# Editing a nanobody against an ABM domain protein

The starting design was a 125-residue nanobody, modelled with its CDR2 and CDR3 loops resting against an ABM domain-containing protein from Gammaproteobacteria.

Target sequence: MICVIATIKAKTDQRQALLVCIQDNLSNVHAEVGCVEYQPMVDTESSLGAQELDEDAVVMVEKWETMSDLNAHSVAPHMLDYREKVKDIVESVSLKVLTTA

Starting nanobody: QVQLQESGGGLVQPGGSLRLSCAASGLTSRIGSMGWFRQAPGKEREFVAMIMTGWGTTDYADSVKGRFTISRDNGKNTVYLQMDSLKPEDTAVYYCAAARSMNIREFRLGEVDSWGQGTQVTVSS

Structure prediction before any mutation:
Amino acid sequence: MICVIATIKAKTDQRQALLVCIQDNLSNVHAEVGCVEYQPMVDTESSLGAQELDEDAVVMVEKWETMSDLNAHSVAPHMLDYREKVKDIVESVSLKVLTTA
Amino acid sequence: QVQLQESGGGLVQPGGSLRLSCAASGLTSRIGSMGWFRQAPGKEREFVAMIMTGWGTTDYADSVKGRFTISRDNGKNTVYLQMDSLKPEDTAVYYCAAARSMNIREFRLGEVDSWGQGTQVTVSS
Repeated sequence: MICVIATIKAKTDQRQALLVCIQDNLSNVHAEVGCVEYQPMVDTESSLGAQELDEDAVVMVEKWETMSDLNAHSVAPHMLDYREKVKDIVESVSLKVLTTA
Repeated sequence: QVQLQESGGGLVQPGGSLRLSCAASGLTSRIGSMGWFRQAPGKEREFVAMIMTGWGTTDYADSVKGRFTISRDNGKNTVYLQMDSLKPEDTAVYYCAAARSMNIREFRLGEVDSWGQGTQVTVSS
């Protein structure tokens, strides 16, 4: 089981456009071999004082059965198409690739 | 360690074109972005252009937007800077840079992991 936390920060006022592109690609990703979870998430306000907020960020919460499945995902044609569509509205990308401790 | 080797600099007349290349070697699987800075005599090093290697996102300094184009070899760790409509104020040493992060703002500020040795571009009438 491979967990991925991808924080994708859109350029100012572009987060909704980024979300549309992510949402349009969800069925393609969910159909991939080894896709256990692939979910775009945004901040929700809470009473927790240590919470960090970023109105421009989308956090992808992902789970893949194997590293080989994650590697295949990264070069899949629909992922290449998706990245091309959003390339001009992305400000930064941060990745964590994780397994159980 | 990532090592960067620039090429393609030279002397050109105003209005001319040059294409710079930067080849990366070493631990290249960790490169998230590559790009170019320049430094004119007596001035600070300034951002020119960058590309996120996996996402294809590009960014340019306002002074070169529309005249310069950054691109990347498919499947290789080489980036190019196509420099068109060159002006005397483009005269500088051009430095290739590479960063592990994929962050436009950090890259523009020079928060990078590796620098090339530089290649001279001279634009004179």

Residues are numbered sequentially along each chain, without an antibody numbering scheme. The structures and binding effects described here may be plausible, but all were computed and none measured.

In CDR2, Trp55 lay against a largely hydrophobic patch formed by the target's Ile8, Tyr82, Arg83, Val86, Val90 and Val93. Nearby, the binder's Met52 leaned on target Val90, while its Thr57 touched target Lys87 and hydrogen-bonded to that residue's backbone.

CDR3 ran along a target strand. The binder's Met102 and Ile104 made backbone-to-backbone hydrogen bonds with target Val93 and Glu91, respectively, and also packed against them. Between the two, Asn103 rested on target Ser92.

Each variant was built on the best design so far, the incumbent, and compared with it.

## 1. G54K

G54K was predicted to impair binding severely. The binder's Gly54 had only grazed Arg83 on the target helix, and with lysine there the model found no convincing way to dock the nanobody. Placing a positive charge beside an arginine is a plausible cause. Glycine stayed.

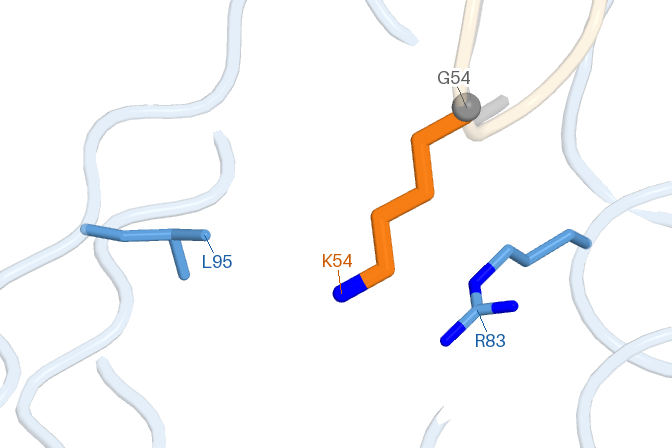
G54K laid onto the earlier design's pose near target Arg83 and Leu95, with the old side chain gray, the new one orange and target residues blue. Dashes in these pictures mark polar contacts in a single prediction; the text follows the consensus of the predictions, so the two can differ.

## 2. M102N/N103Q

The double swap M102N/N103Q was far less likely to bind, by the model, and was dropped. No reliable pose remained. Asparagine replaced the greasy methionine that had covered target Val93, while glutamine lengthened the side chain over target Ser92. Either could have disturbed the pairing with the strand.

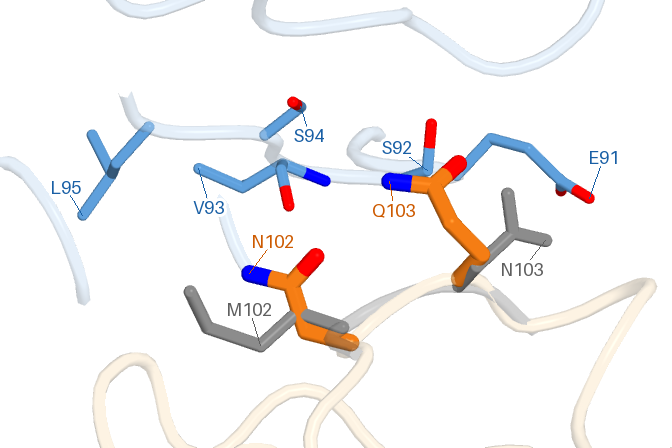
M102N/N103Q overlaid on the earlier pose, alongside the target stretch from Glu91 to Leu95.

## 3. N103S

N103S was expected to help, and it became the incumbent. Where asparagine had packed against target Ser92, the smaller serine only brushed Ser92 and Glu91. Less contact was thus no handicap here. Perhaps a compact side chain let the neighboring backbone settle against the strand more easily.

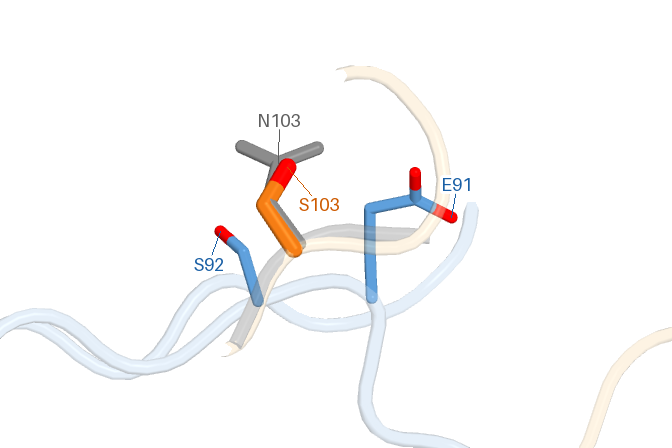
N103S beside target Glu91 and Ser92.

## 4. R30S/S103D

With R30S/S103D, the nanobody was predicted to bind much worse and had no dependable placement on the target. Its Arg30, in CDR1, had made no lasting contact, whereas Ser103 had sat close to target Glu91. Repulsion between the new aspartate and that glutamate is a reasonable suspect, although the swaps were not separated. Neither was kept.

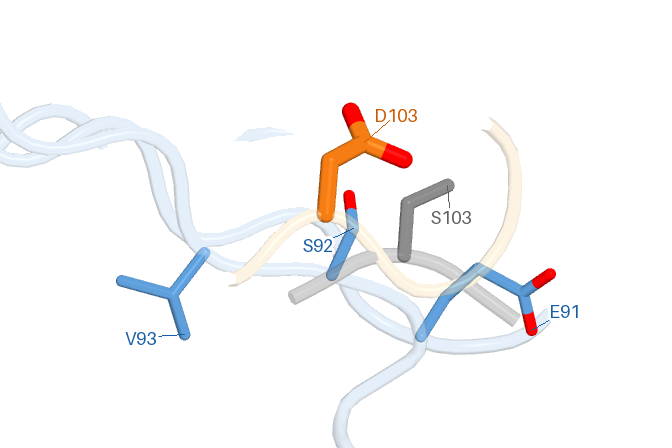
S103D with target Glu91, Ser92 and Val93.

## 5. L109P

L109P was expected to hurt badly and was discarded. The binder's Leu109 had no steady contact with the target, yet the proline variant could not be docked with confidence. Proline restricts the backbone and lacks an amide hydrogen, so it may have distorted CDR3 from outside the interface.

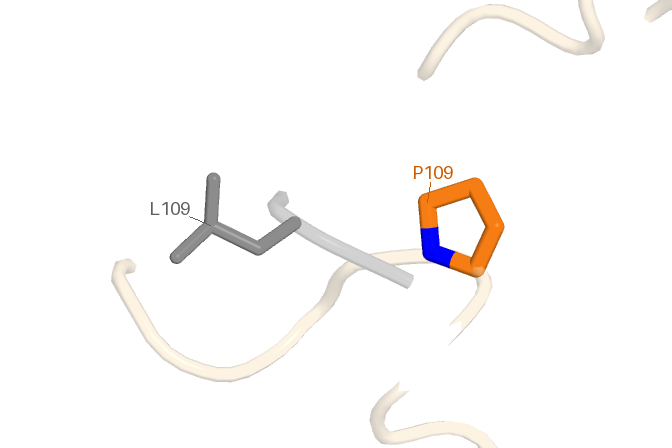
L109P laid onto the earlier pose, with no target residue near enough to draw.

## 6. M102F

M102F was inferior by the score. Phenylalanine preserved both the backbone hydrogen bond and the packing with target Val93, but over in CDR2, Met52 lost touch with target Val90. A rigid ring may have shifted the nanobody where a flexible methionine could adapt. Met102 was retained.

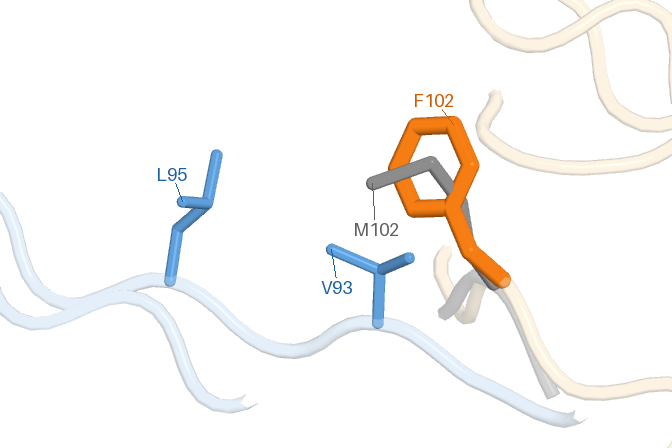
M102F next to target Val93 and Leu95.

## 7. T53I/G54M

T53I/G54M was predicted to improve binding and took over as the incumbent. Neither threonine nor isoleucine at binder position 53 made steady contact with the target. Met54, however, packed against target Arg83, which glycine had scarcely reached.

Methionine can lie along an arginine's hydrocarbon stem without bringing a like charge, which could explain why this variant fared differently from the lysine one. Ile53 might also have steadied the loop, so the gain belonged to the pair.

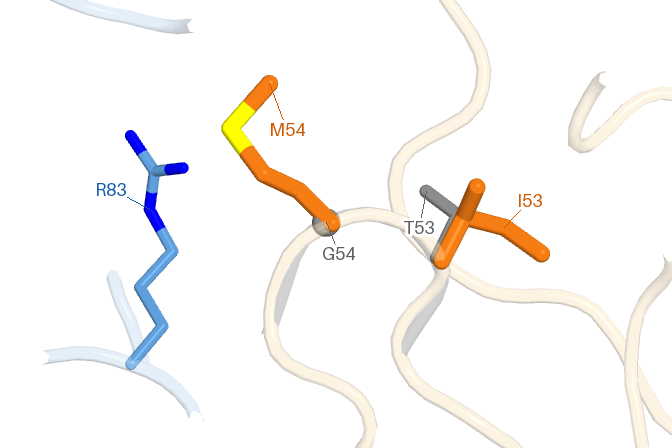
T53I/G54M with target Arg83.

## 8. M102Y

By the model, M102Y was much less likely to bind. In the current incumbent, Met102 reached target Leu95 as well as Val93. Tyrosine held on to Val93, including the backbone bond, but gave up Leu95. Together with the phenylalanine result, this suggested that aromatic rings fit this spot poorly. Methionine again stayed.

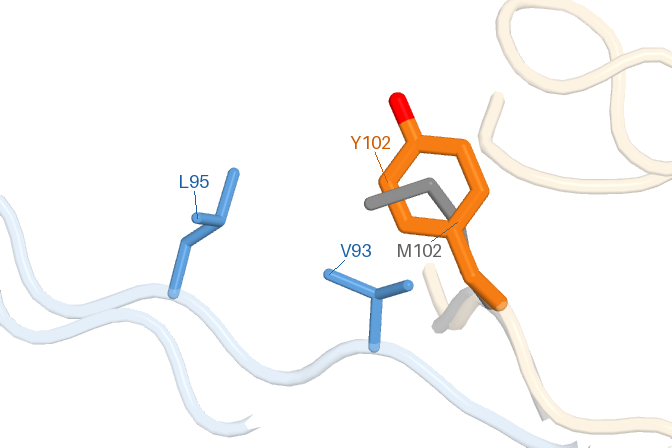
M102Y against target Val93 and Leu95.

## 9. T57Q

T57Q was predicted to bind far worse and was set aside. Threonine had hydrogen-bonded to the backbone of target Lys87. Glutamine bonded to the backbones of both Lys87 and Asp88 and packed against them too.

Elsewhere, though, the binder's Arg105 came close to the target's Lys9, a like charge. The longer side chain may have nudged the whole nanobody into a less favorable position. Extra local contacts did not make a better design.

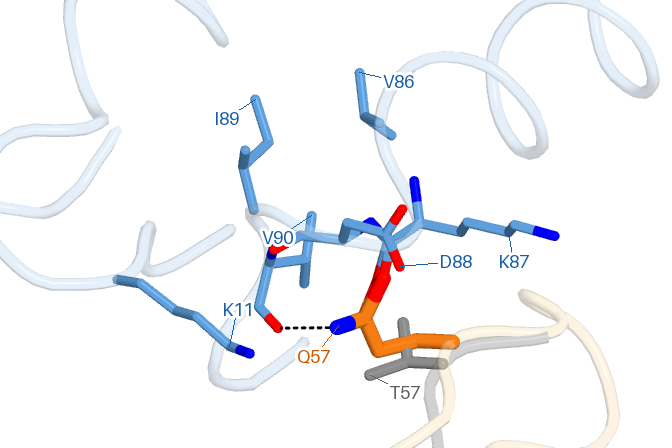
T57Q among target Lys11 and the stretch from Val86 to Val90.

## 10. G56D/S103A

The pair G56D/S103A was expected to hurt and was not carried forward. The binder's Gly56 had lightly touched target Lys87, and aspartate there ended up near the negatively charged target Glu84. Ala103 packed on target Ser92, which serine had only skimmed. The charge repulsion looks the likelier problem, but alanine was not tested alone.

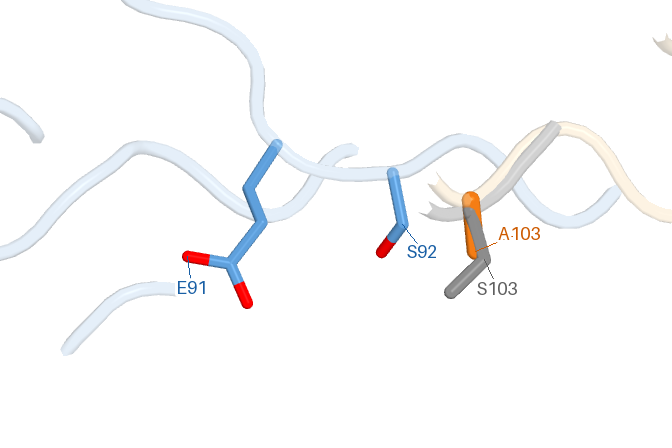
S103A near target Glu91 and Ser92.

## 11. R30S/M54G

R30S/M54G was predicted to leave binding essentially unchanged, so the incumbent stood. Binder position 30 stayed clear of the target, and returning to Gly54 reduced the packing on target Arg83 to a glancing touch.

Met54 therefore seemed dispensable, hinting that Ile53 mattered in variant 7, unless R30S was offsetting a loss here. The tolerance of Ser30 also pointed toward Asp103 as the trouble in variant 4.

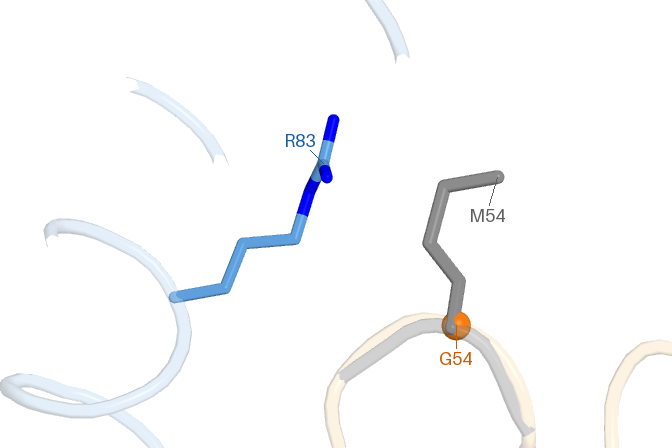
M54G beside target Arg83.

## 12. T57D/M102V

T57D/M102V was far inferior by the score, yielded no trustworthy pose and was rejected. Aspartate's charged side chain cannot normally donate a hydrogen bond, so it may have lost threonine's link to the backbone of target Lys87. Valine is probably too short to span target Val93 and Leu95 as methionine had. With both loops altered, the blame could not be assigned.

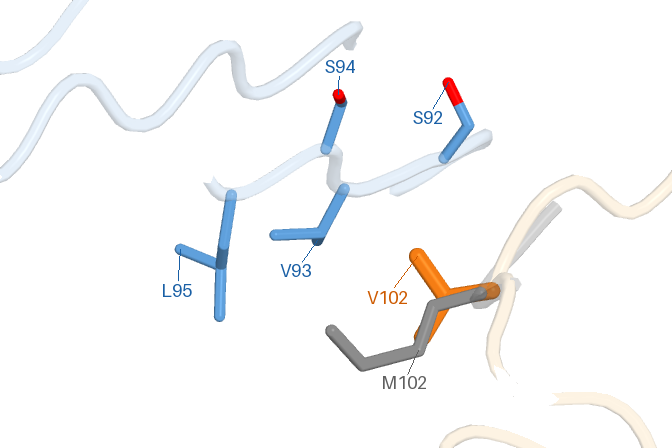
M102V overlaid on the earlier pose, along target Ser92 to Leu95.

## 13. E111R

E111R was predicted to bind better and became the new incumbent. Neither glutamate nor arginine at this CDR3 position had steady contact with the target, so the contacts did not explain the gain. The charge reversal might have affected the loop's shape or its longer-range attraction to an acidic target.

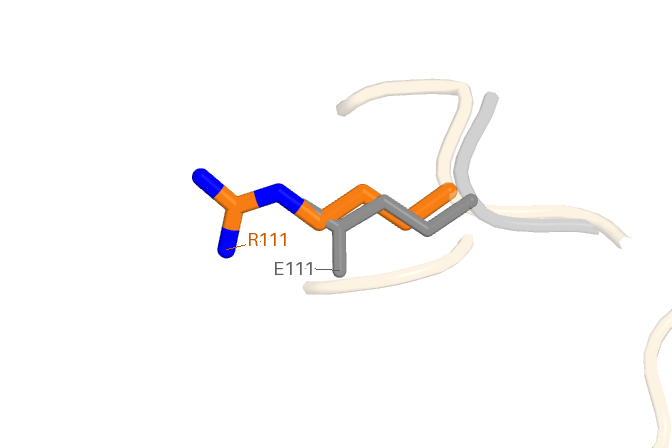
E111R, with no target residue close enough to be shown.

## 14. I104F

I104F was expected to hurt substantially. Like isoleucine, phenylalanine packed on target Glu91 and paired with its backbone. The losses appeared in CDR2, where Met52 left target Val90 and Thr57 lost its hydrogen bond to target Lys87. As with Phe102, a bulky ring in CDR3 seemed to lever the other loop away. Ile104 remained.

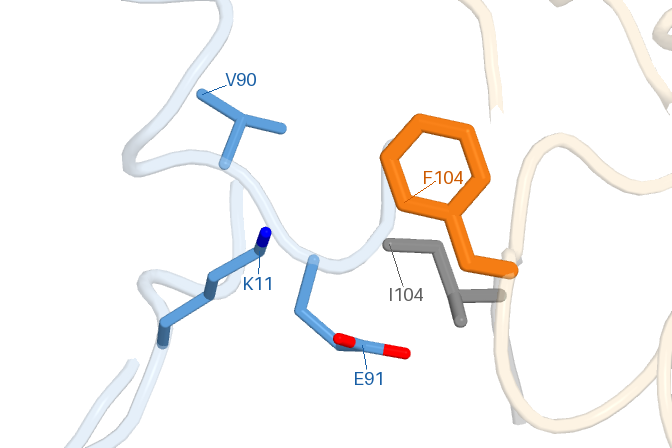
I104F with target Lys11, Val90 and Glu91.

## 15. R105K

For R105K, the model predicted no real change in binding, and the incumbent kept its arginine. Both residues made a backbone hydrogen bond to target Glu91. A main-chain contact can survive a change of side chain, and the positive charge was preserved too, which probably explains the tie.

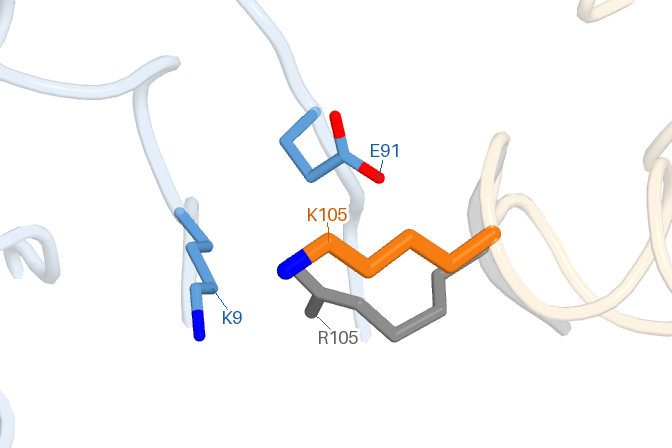
R105K near target Lys9 and Glu91.

## 16. M52A

M52A was predicted to impair binding heavily and was not adopted. The binder's methionine had rested on target Val90, and trimming it to alanine left no credible pose. Met52 likely filled hydrophobic space at the interface, and may have supported the surrounding loops as well.

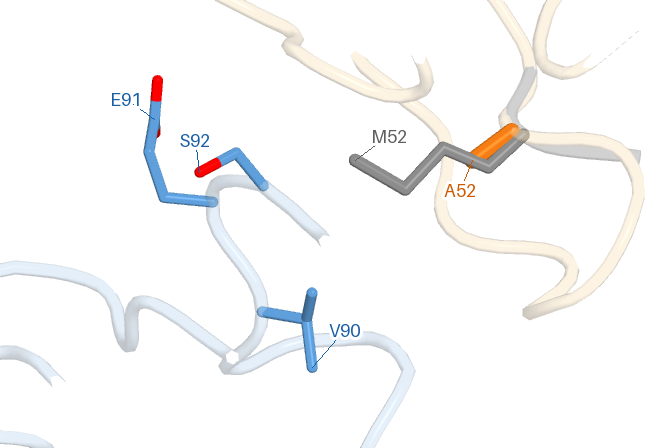
M52A laid onto the earlier pose by target Val90, Glu91 and Ser92.

## The final design

The best design overall was variant 13, carrying T53I/G54M/N103S/E111R. It was predicted to bind far better than the start, with a confidently modelled interface.

Final nanobody: QVQLQESGGGLVQPGGSLRLSCAASGLTSRIGSMGWFRQAPGKEREFVAMIMIMWGTTDYADSVKGRFTISRDNGKNTVYLQMDSLKPEDTAVYYCAAARSMSIREFRLGRVDSWGQGTQVTVSS

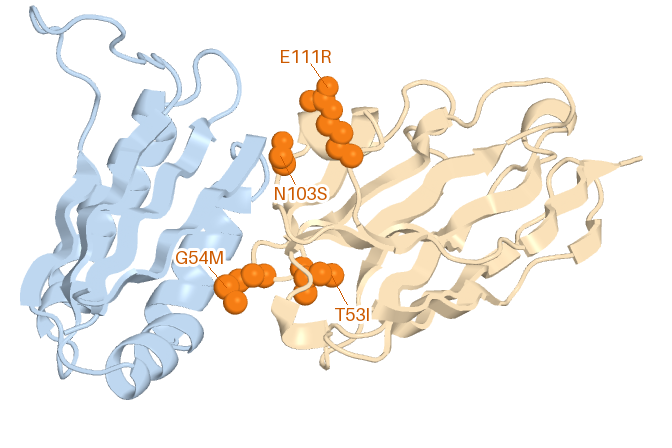
The whole final complex, with the target pale blue, the binder pale orange and side chains that differ from the start as orange spheres.

## What this target wants from a binder

The predictions favor a CDR2 that covers the hydrophobic patch between the target's helix and strands. Trp55 sat at its center, although it was never swapped. Beside it, they favor a long hydrophobic Met52 on target Val90 and a short hydrogen-bond donor, Thr57, at the backbone of target Lys87. Ile53 with Met54 was a useful pair, but Met54's packing on target Arg83 appeared optional.

In CDR3, the predictions favor backbone pairing with target Val93 and Glu91, supported by a flexible Met102 that reaches target Leu95, a small neutral Ser103 and an aliphatic Ile104. Arginine and lysine served equally at binder position 105, and arginine was preferred to glutamate at 111 for reasons that remain unclear.

They argue against aromatic rings at binder positions 102 and 104, glutamine at 57, alanine at 52 and proline at 109. Like charges also look risky: lysine near target Arg83 and, less certainly, aspartate near target Glu84 or Glu91. Above all, the predictions favor keeping both loops seated together over adding contacts at any one position.